# Fitting a nanobody to a DUF1579 protein

An arginine in a surface loop stood out at this site, flanked by aromatic rings from the binder while its backbone took part in hydrogen bonds. It belonged to the target, a DUF1579 domain-containing protein from Micromonosporaceae, and the binder was a 112-residue nanobody. All structures and binding changes described here were computed rather than measured.

Target sequence: MAQNDFDFFHGKWSVHNRRLTEDGWIEFPADCSVRGLVGGIGFVDEMTFPTLGSGGSTIGLYDSNRGLWAHYWVSTRDGVLQPPVFGTSAGEFYGDDEVDGKPVKVRYLWDVHSNDAFRWEQAFSSDGELTWETNWVMEFSRIV

Starting nanobody: EVQLVESGGGLVQAGGSLRLSCVASGITISGHIMAWYRQPPGNERDWVATIIRSSISYADSVKGRFTVSRDNAKNTLYLQMNSLEPEDTATYYCWDFRRNIWGQGTLVTVSS

Here is the predicted structure of the unmutated complex.
């Protein structure tokens, strides 16, 4: 069933981050804990970035009436739930974002290697999805 | 004005195939979330399939038999229906997520 597409994500993860900043790529660790929601309708994760002093959560929800996953992000820096990105079981998610007040398109890619390892990528497009610039990569390794 | 117009419905015997078209005007469907739904006689509208960019999601009841595709040059969404069964009998609708716009529907009747 499509609502089980992210059941592999349940549990605890050690995460290696690479993120593009104005000063170039930086690397940092994260810890991630994921649980399923009641009724099997999705998941919630809690992620911390110990070296940055911040964190956030993603709520993933499956809408069986539209055949879509919606992934919602909230950061500890402001506590504001962001509009979702949408995707399917294929692991490609799309949404809208902005950089310095200018609209961009956002893409997430979930590249699942096994039950114990996967990669997540974020990319922006400023040319209507013709080209994508990856600006965040997370490598997940399951703990225990 | 935004419009979605379905066509290609008709009477077909079980095991047969049909291709439905949904022609859009007033919007460019490239990159939009679009979907197919169907309403069996006397029943509520059921979800069939959704496309977002190149990713497609199918209802379990049609997976492996139905295929969605999109022709951006013709601004047209397609539903290829193979191995049709009597329970596929319904009015089929295309839907645009962004504007919550439906087409008028096209009737598919599958005889046993």

Numbering ran sequentially along each chain, without an antibody scheme, making that arginine target R66. Every trial changed the template, meaning the best binder so far.

## The loop around target R66

Trial 1 combined I33→A in CDR1 with T50→D and S57→T in CDR2, and the binder was predicted to fall far short of the template. Binder I33 had rested against target L68 and F86, while binder T50 and S57 had hydrogen-bonded to the target backbone at R66 and G67, respectively. The variant could not be placed reliably. Lost hydrophobic contact or a poorly accommodated charge might have been responsible, but the trial did not separate them.

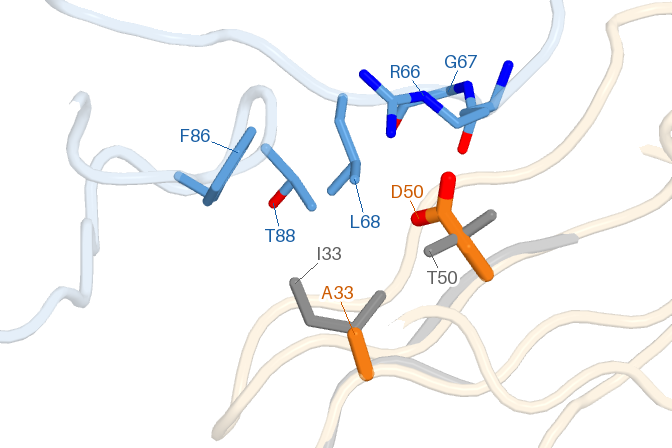
T50→D and I33→A are overlaid on the template's pose near target R66, L68 and F86, with old side chains gray, new ones orange and target residues blue. These views use one predicted model apiece and draw its polar contacts as dashes; the text goes by what most predictions agree on, which may be fewer bonds.

## The patch around target Y94 and E129

In trial 2, the takeaway for R53→E in CDR2 was that predicted binding deteriorated. The arginine had lain against target Y94 and formed a salt bridge with target E129. Glutamate kept the tyrosine contact but brought a negative charge close to E129, probably turning attraction into repulsion.

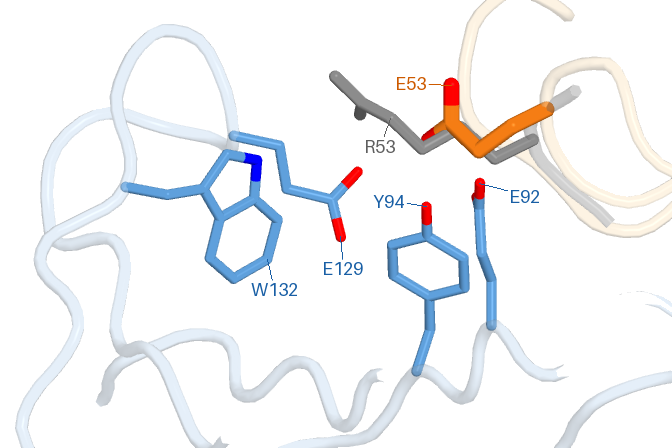
R53→E is shown with target E92, Y94 and E129.

When the binder carried R53→F in trial 3, its modelled affinity fell. Phenylalanine still met target Y94 but had no charge to offer target E129. Since a neutral side chain also did worse, the salt bridge itself appeared to be valuable.

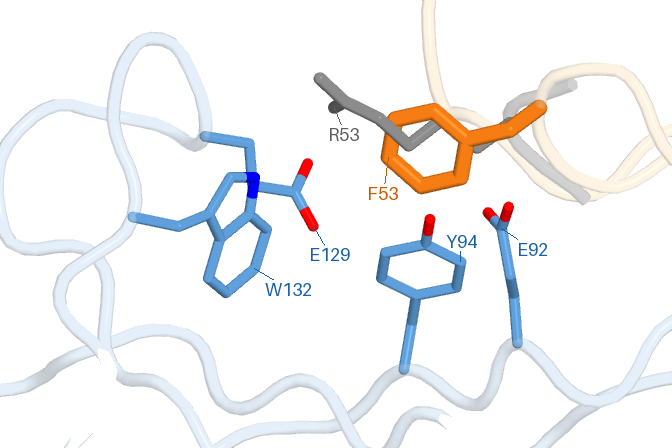
R53→F is shown beside target Y94, E129 and W132.

In trial 4, the CDR2 substitutions T50→V, R53→M and S55→Y were predicted to weaken binding greatly. No dependable complex emerged. Valine lacked the hydroxyl for a hydrogen bond to target R66, methionine could not pair with target E129, and tyrosine added bulk where serine had touched target T88. Any of these could have contributed.

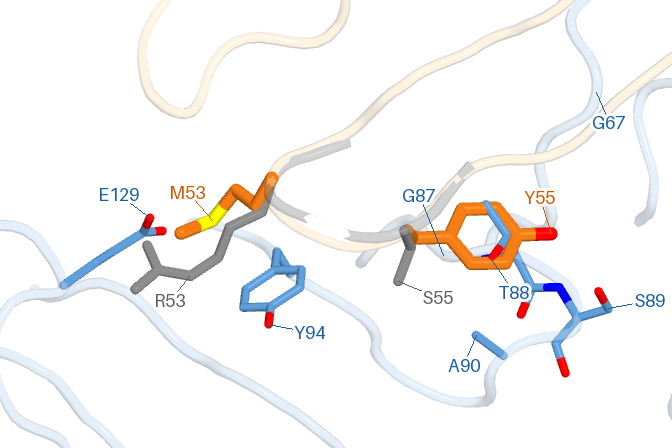
R53→M and S55→Y are overlaid on the template's pose near target T88, Y94 and E129.

## Target F86 and its neighbours

Trial 5 assessed F97→Q in CDR3, and the binder was predicted to perform much like the template, which was retained. Phenylalanine had leaned on target R66 and F86, whereas glutamine made no lasting contact. That loss cost little, suggesting that this ring contributed less than its place in the interface implied.

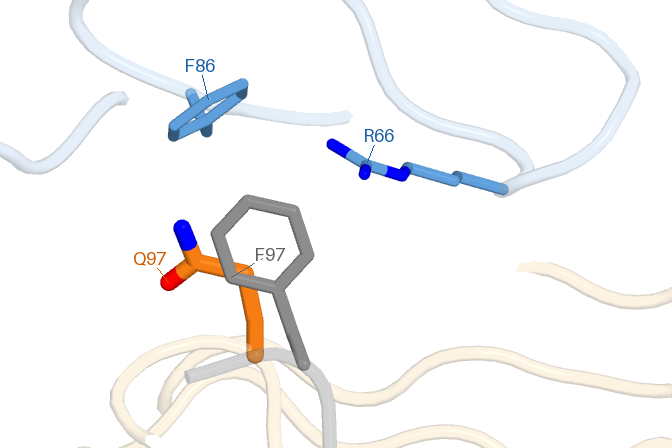
F97→Q is shown with target R66 and F86.

For I33→P, I52→F and R53→Q in trial 6, predicted binding deteriorated sharply. Binder I52, in CDR2, had sat against target F86 and Y94, where a larger ring may not have fitted. Proline could also have distorted CDR1, and glutamine removed the charge facing target E129. Without a trustworthy structure, these remained possibilities.

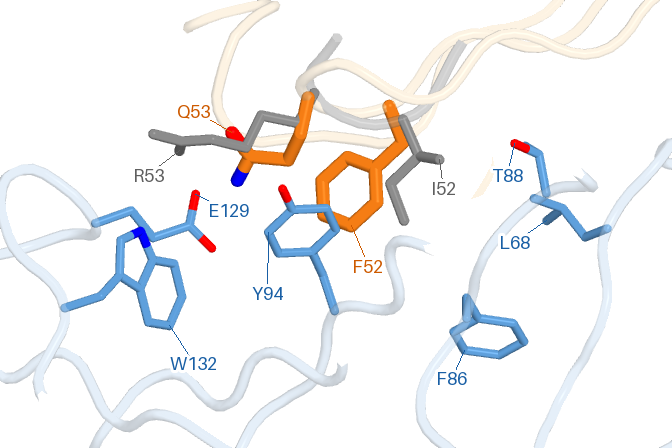
I52→F and R53→Q are overlaid on the template's pose near target F86, Y94 and E129.

With I52→V alone in trial 7, the binder's expected affinity rose, and this design became the template. Valine, one carbon smaller, gave up target F86, kept target Y94 and settled against target G87 and T88. Binder S55 gained a hydrogen bond to target T88, and binder F97 exchanged its contact with target R66 for one with L68. The smaller branched side chain probably let CDR2 sit more snugly.

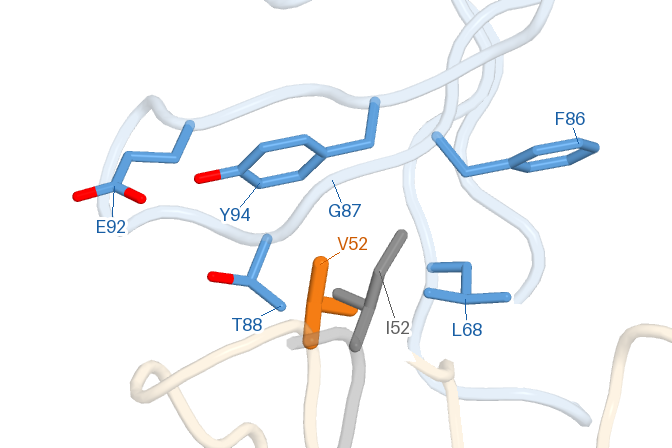
I52→V is shown among target F86, G87, T88 and Y94.

In trial 8, G31→T and S55→G were predicted to strengthen binding, and both were carried forward. In CDR1, threonine pressed against target E129, which glycine had only grazed. Binder position 55 lost its hydrogen bond to target T88 and merely brushed T88 and A90. Meanwhile, binder S54 gained a hydrogen bond to target E92, and binder F97 regained target R66. Either added packing or glycine's backbone freedom could have explained the gain.

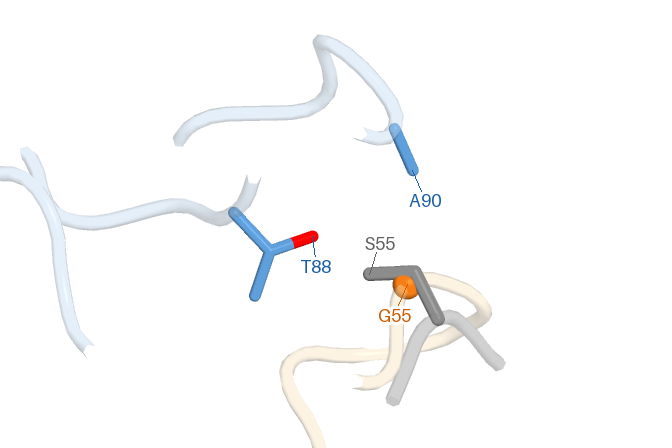
S55→G is shown with target T88 and A90.

Trial 9 assessed I33→A, G55→K and F97→R, and the binder badly underperformed the template in the prediction. Binder I33 and F97 had both covered target L68 and F86, so the substitutions probably stripped that hydrophobic patch of its partners. Lysine also put a long, charged chain near target T88. No reliable arrangement was found to distinguish these effects.

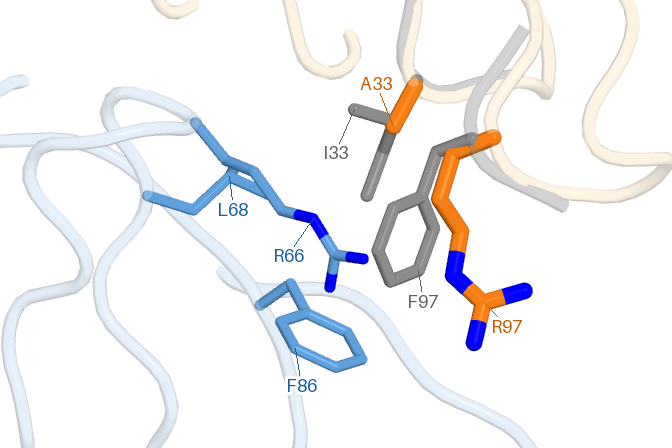
F97→R and I33→A are overlaid on the template's pose beside target R66, L68 and F86.

## The polar contacts of CDR2

For T50→D alone in trial 10, computed binding deteriorated severely. Threonine had hydrogen-bonded to the backbone of target R66 while touching target L68, and the aspartate variant had no convincing placement. A charged group is costly to remove from water, and this spot probably offered little compensation. This substitution might have sufficed to explain trial 1, though that did not clear its companions.

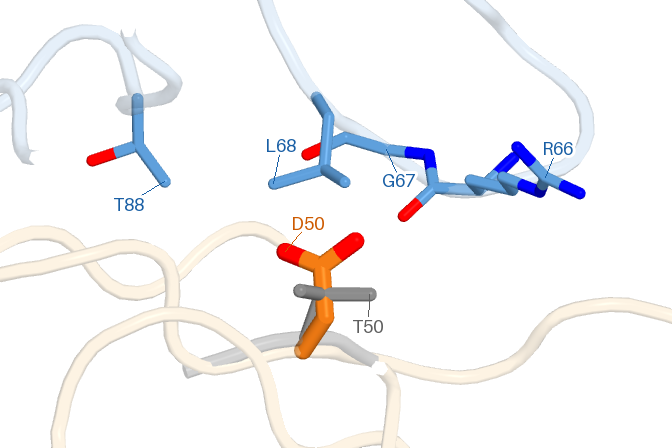
T50→D is overlaid on the template's pose near target R66, G67 and L68.

When the binder carried R53→T in trial 11, its predicted affinity fell. Threonine hydrogen-bonded to target E92 and Y94, while binder T31 gained a hydrogen bond to target E129 and binder R98 one to the backbone of target G95. However, the salt bridge to target E129 disappeared, as did the bond from binder S54 to target E92. The new contacts apparently did not repay those losses.

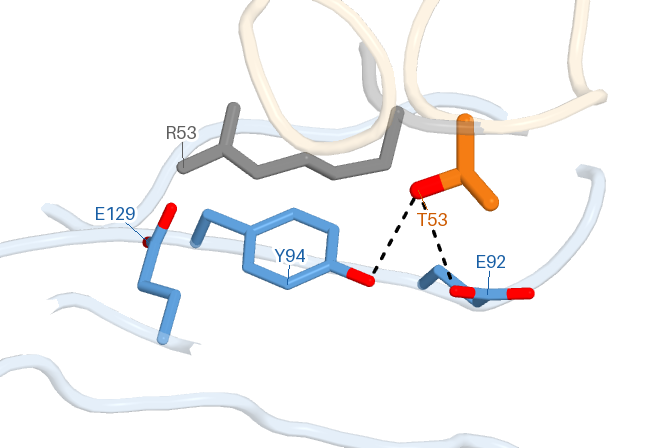
R53→T is shown with target E92, Y94 and E129.

In trial 12, T50→K was predicted to weaken binding greatly. The threonine's contacts with target R66 and L68 gave way to no well-defined complex. Both signs of charge had now fared poorly here, suggesting a site suited to something small and neutral.

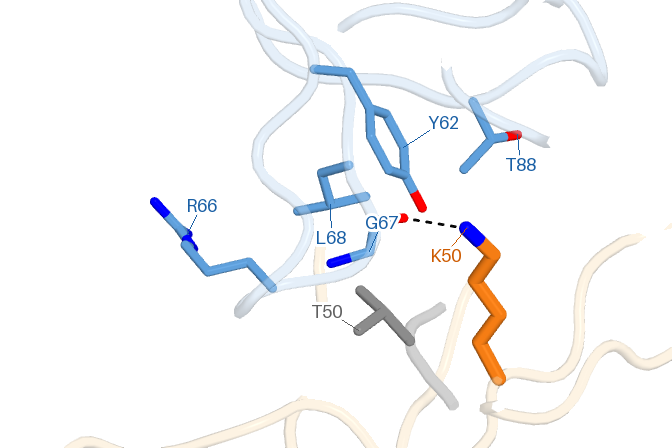
T50→K is shown near target Y62, R66 and L68.

## CDR3 and the edge of CDR2

Trial 13 assessed R53→K, S57→W and R98→Y, and the binder was predicted to perform far below the template. Lysine preserved the charge facing target E129, whereas tyrosine removed a CDR3 charge near target D96 and K105. Tryptophan replaced a small serine bonded to the backbone of target G67. Crowding there was plausible, but the variant's placement was uncertain and no substitution was isolated.

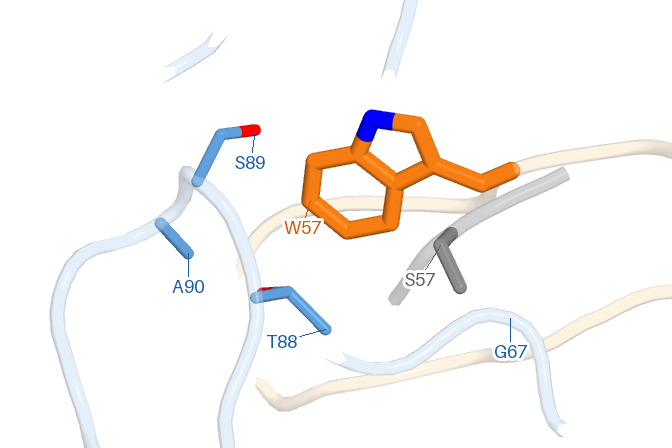
S57→W is shown with target G67, T88, S89 and A90.

The takeaway for I56→T, R98→D and R99→Y in trial 14 was that predicted binding improved, so all three entered the template. Binder position 56, in CDR2, went from skimming target T88 to skimming T88 and S89. Binder R98 had formed a salt bridge with target D96 but also lain near the like charge of target K105. Its replacement made no persistent contact, nor did either residue at binder position 99, and binder S54 lost its bond to target E92. Relief of repulsion may have helped, but the contacts did not clearly explain the gain.

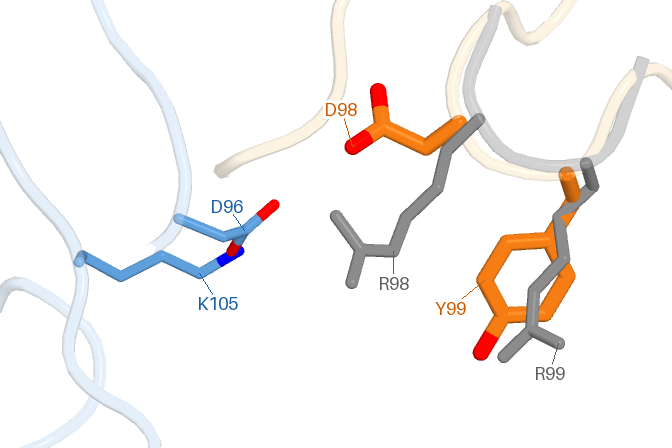
R98→D and R99→Y are shown with target D96 and K105.

## The central stretch of CDR2

With R53→E on this template in trial 15, the binder's modelled affinity fell steeply. As in trial 2, glutamate stayed against target Y94 but replaced the salt bridge to target E129 with neighbouring negative charges. Binder F97 also lost contact with target R66. A penalty in both backgrounds strengthened the case for charge complementarity.

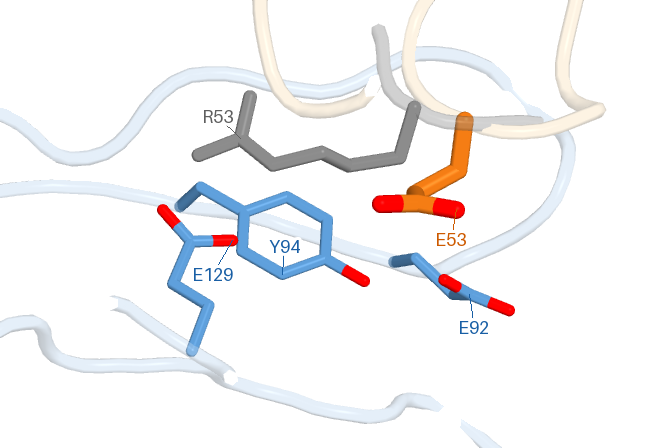
R53→E is shown beside target E92, Y94 and E129.

In trial 16, V52→T, G55→L and F97→Y were predicted to weaken binding greatly. Threonine added polarity where valine had met target G87, T88 and Y94. Leucine added bulk near target A90, and tyrosine put a hydroxyl on the ring facing target R66, L68 and F86. The complex could not be modelled with confidence, leaving the cause unresolved.

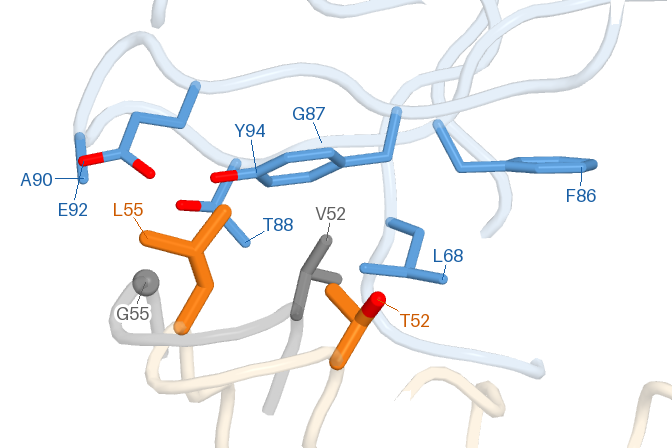
V52→T and G55→L are shown among target G87, T88, A90 and Y94.

Trial 17 assessed T50→S, and the binder was predicted to roughly match the template, so threonine stayed. Serine preserved the hydrogen bond to the backbone of target R66 but lost contact with target L68. The hydroxyl therefore seemed to matter more than threonine's methyl group.

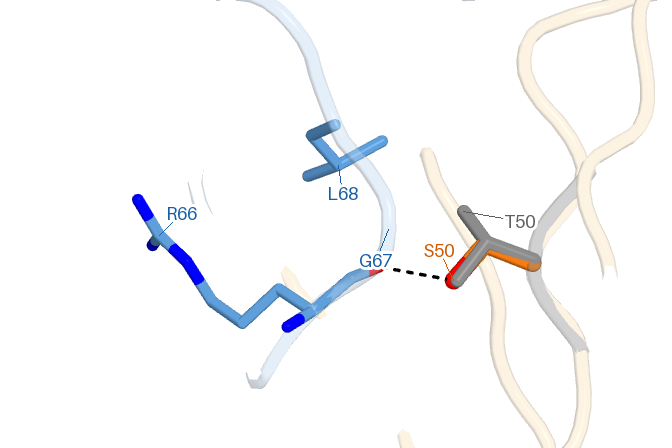
T50→S is shown with target R66, G67 and L68.

## The whole interface

The best design came from trial 14 and carried G31→T, I52→V, S55→G, I56→T, R98→D and R99→Y. It was predicted to bind far better than the starting nanobody, with a confidently modelled interface.

Final nanobody: EVQLVESGGGLVQAGGSLRLSCVASGITISTHIMAWYRQPPGNERDWVATIVRSGTSYADSVKGRFTVSRDNAKNTLYLQMNSLEPEDTATYYCWDFDYNIWGQGTLVTVSS

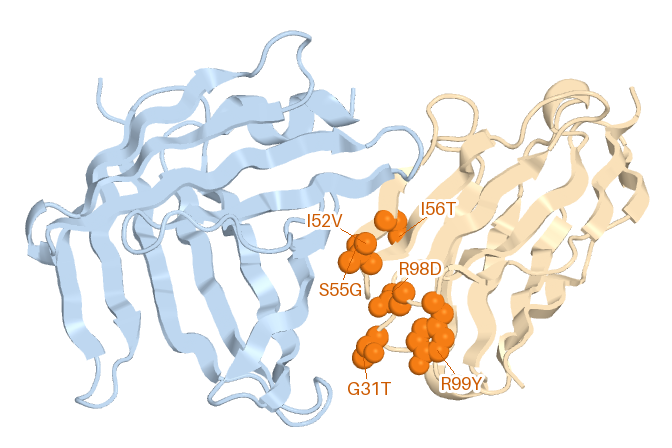
The final complex is shown with the target pale blue, the binder pale orange and side chains that differ from the start as orange spheres.

The predictions favored a small hydroxyl side chain at binder position 50 for the backbone of target R66, a compact valine at 52 against target G87, T88 and Y94, and arginine at 53 to pair with target E129. Binder I33 and F97 covered target L68 and F86, although glutamine was tolerated at 97 in the starting design. Binder S57, W95 and the framework residues Y37 and W47 held the target stretch from N65 to G67, but none was tested alone. Binder T31, G55, T56, D98 and Y99 were favored only as parts of combinations.

The predictions disfavored charge at binder position 50 and the loss of arginine at 53, even in exchange for new hydrogen bonds. More tentatively, because these changes came in groups, they argued against alanine or proline at binder position 33 and against bulky side chains at 52, 55 and 57.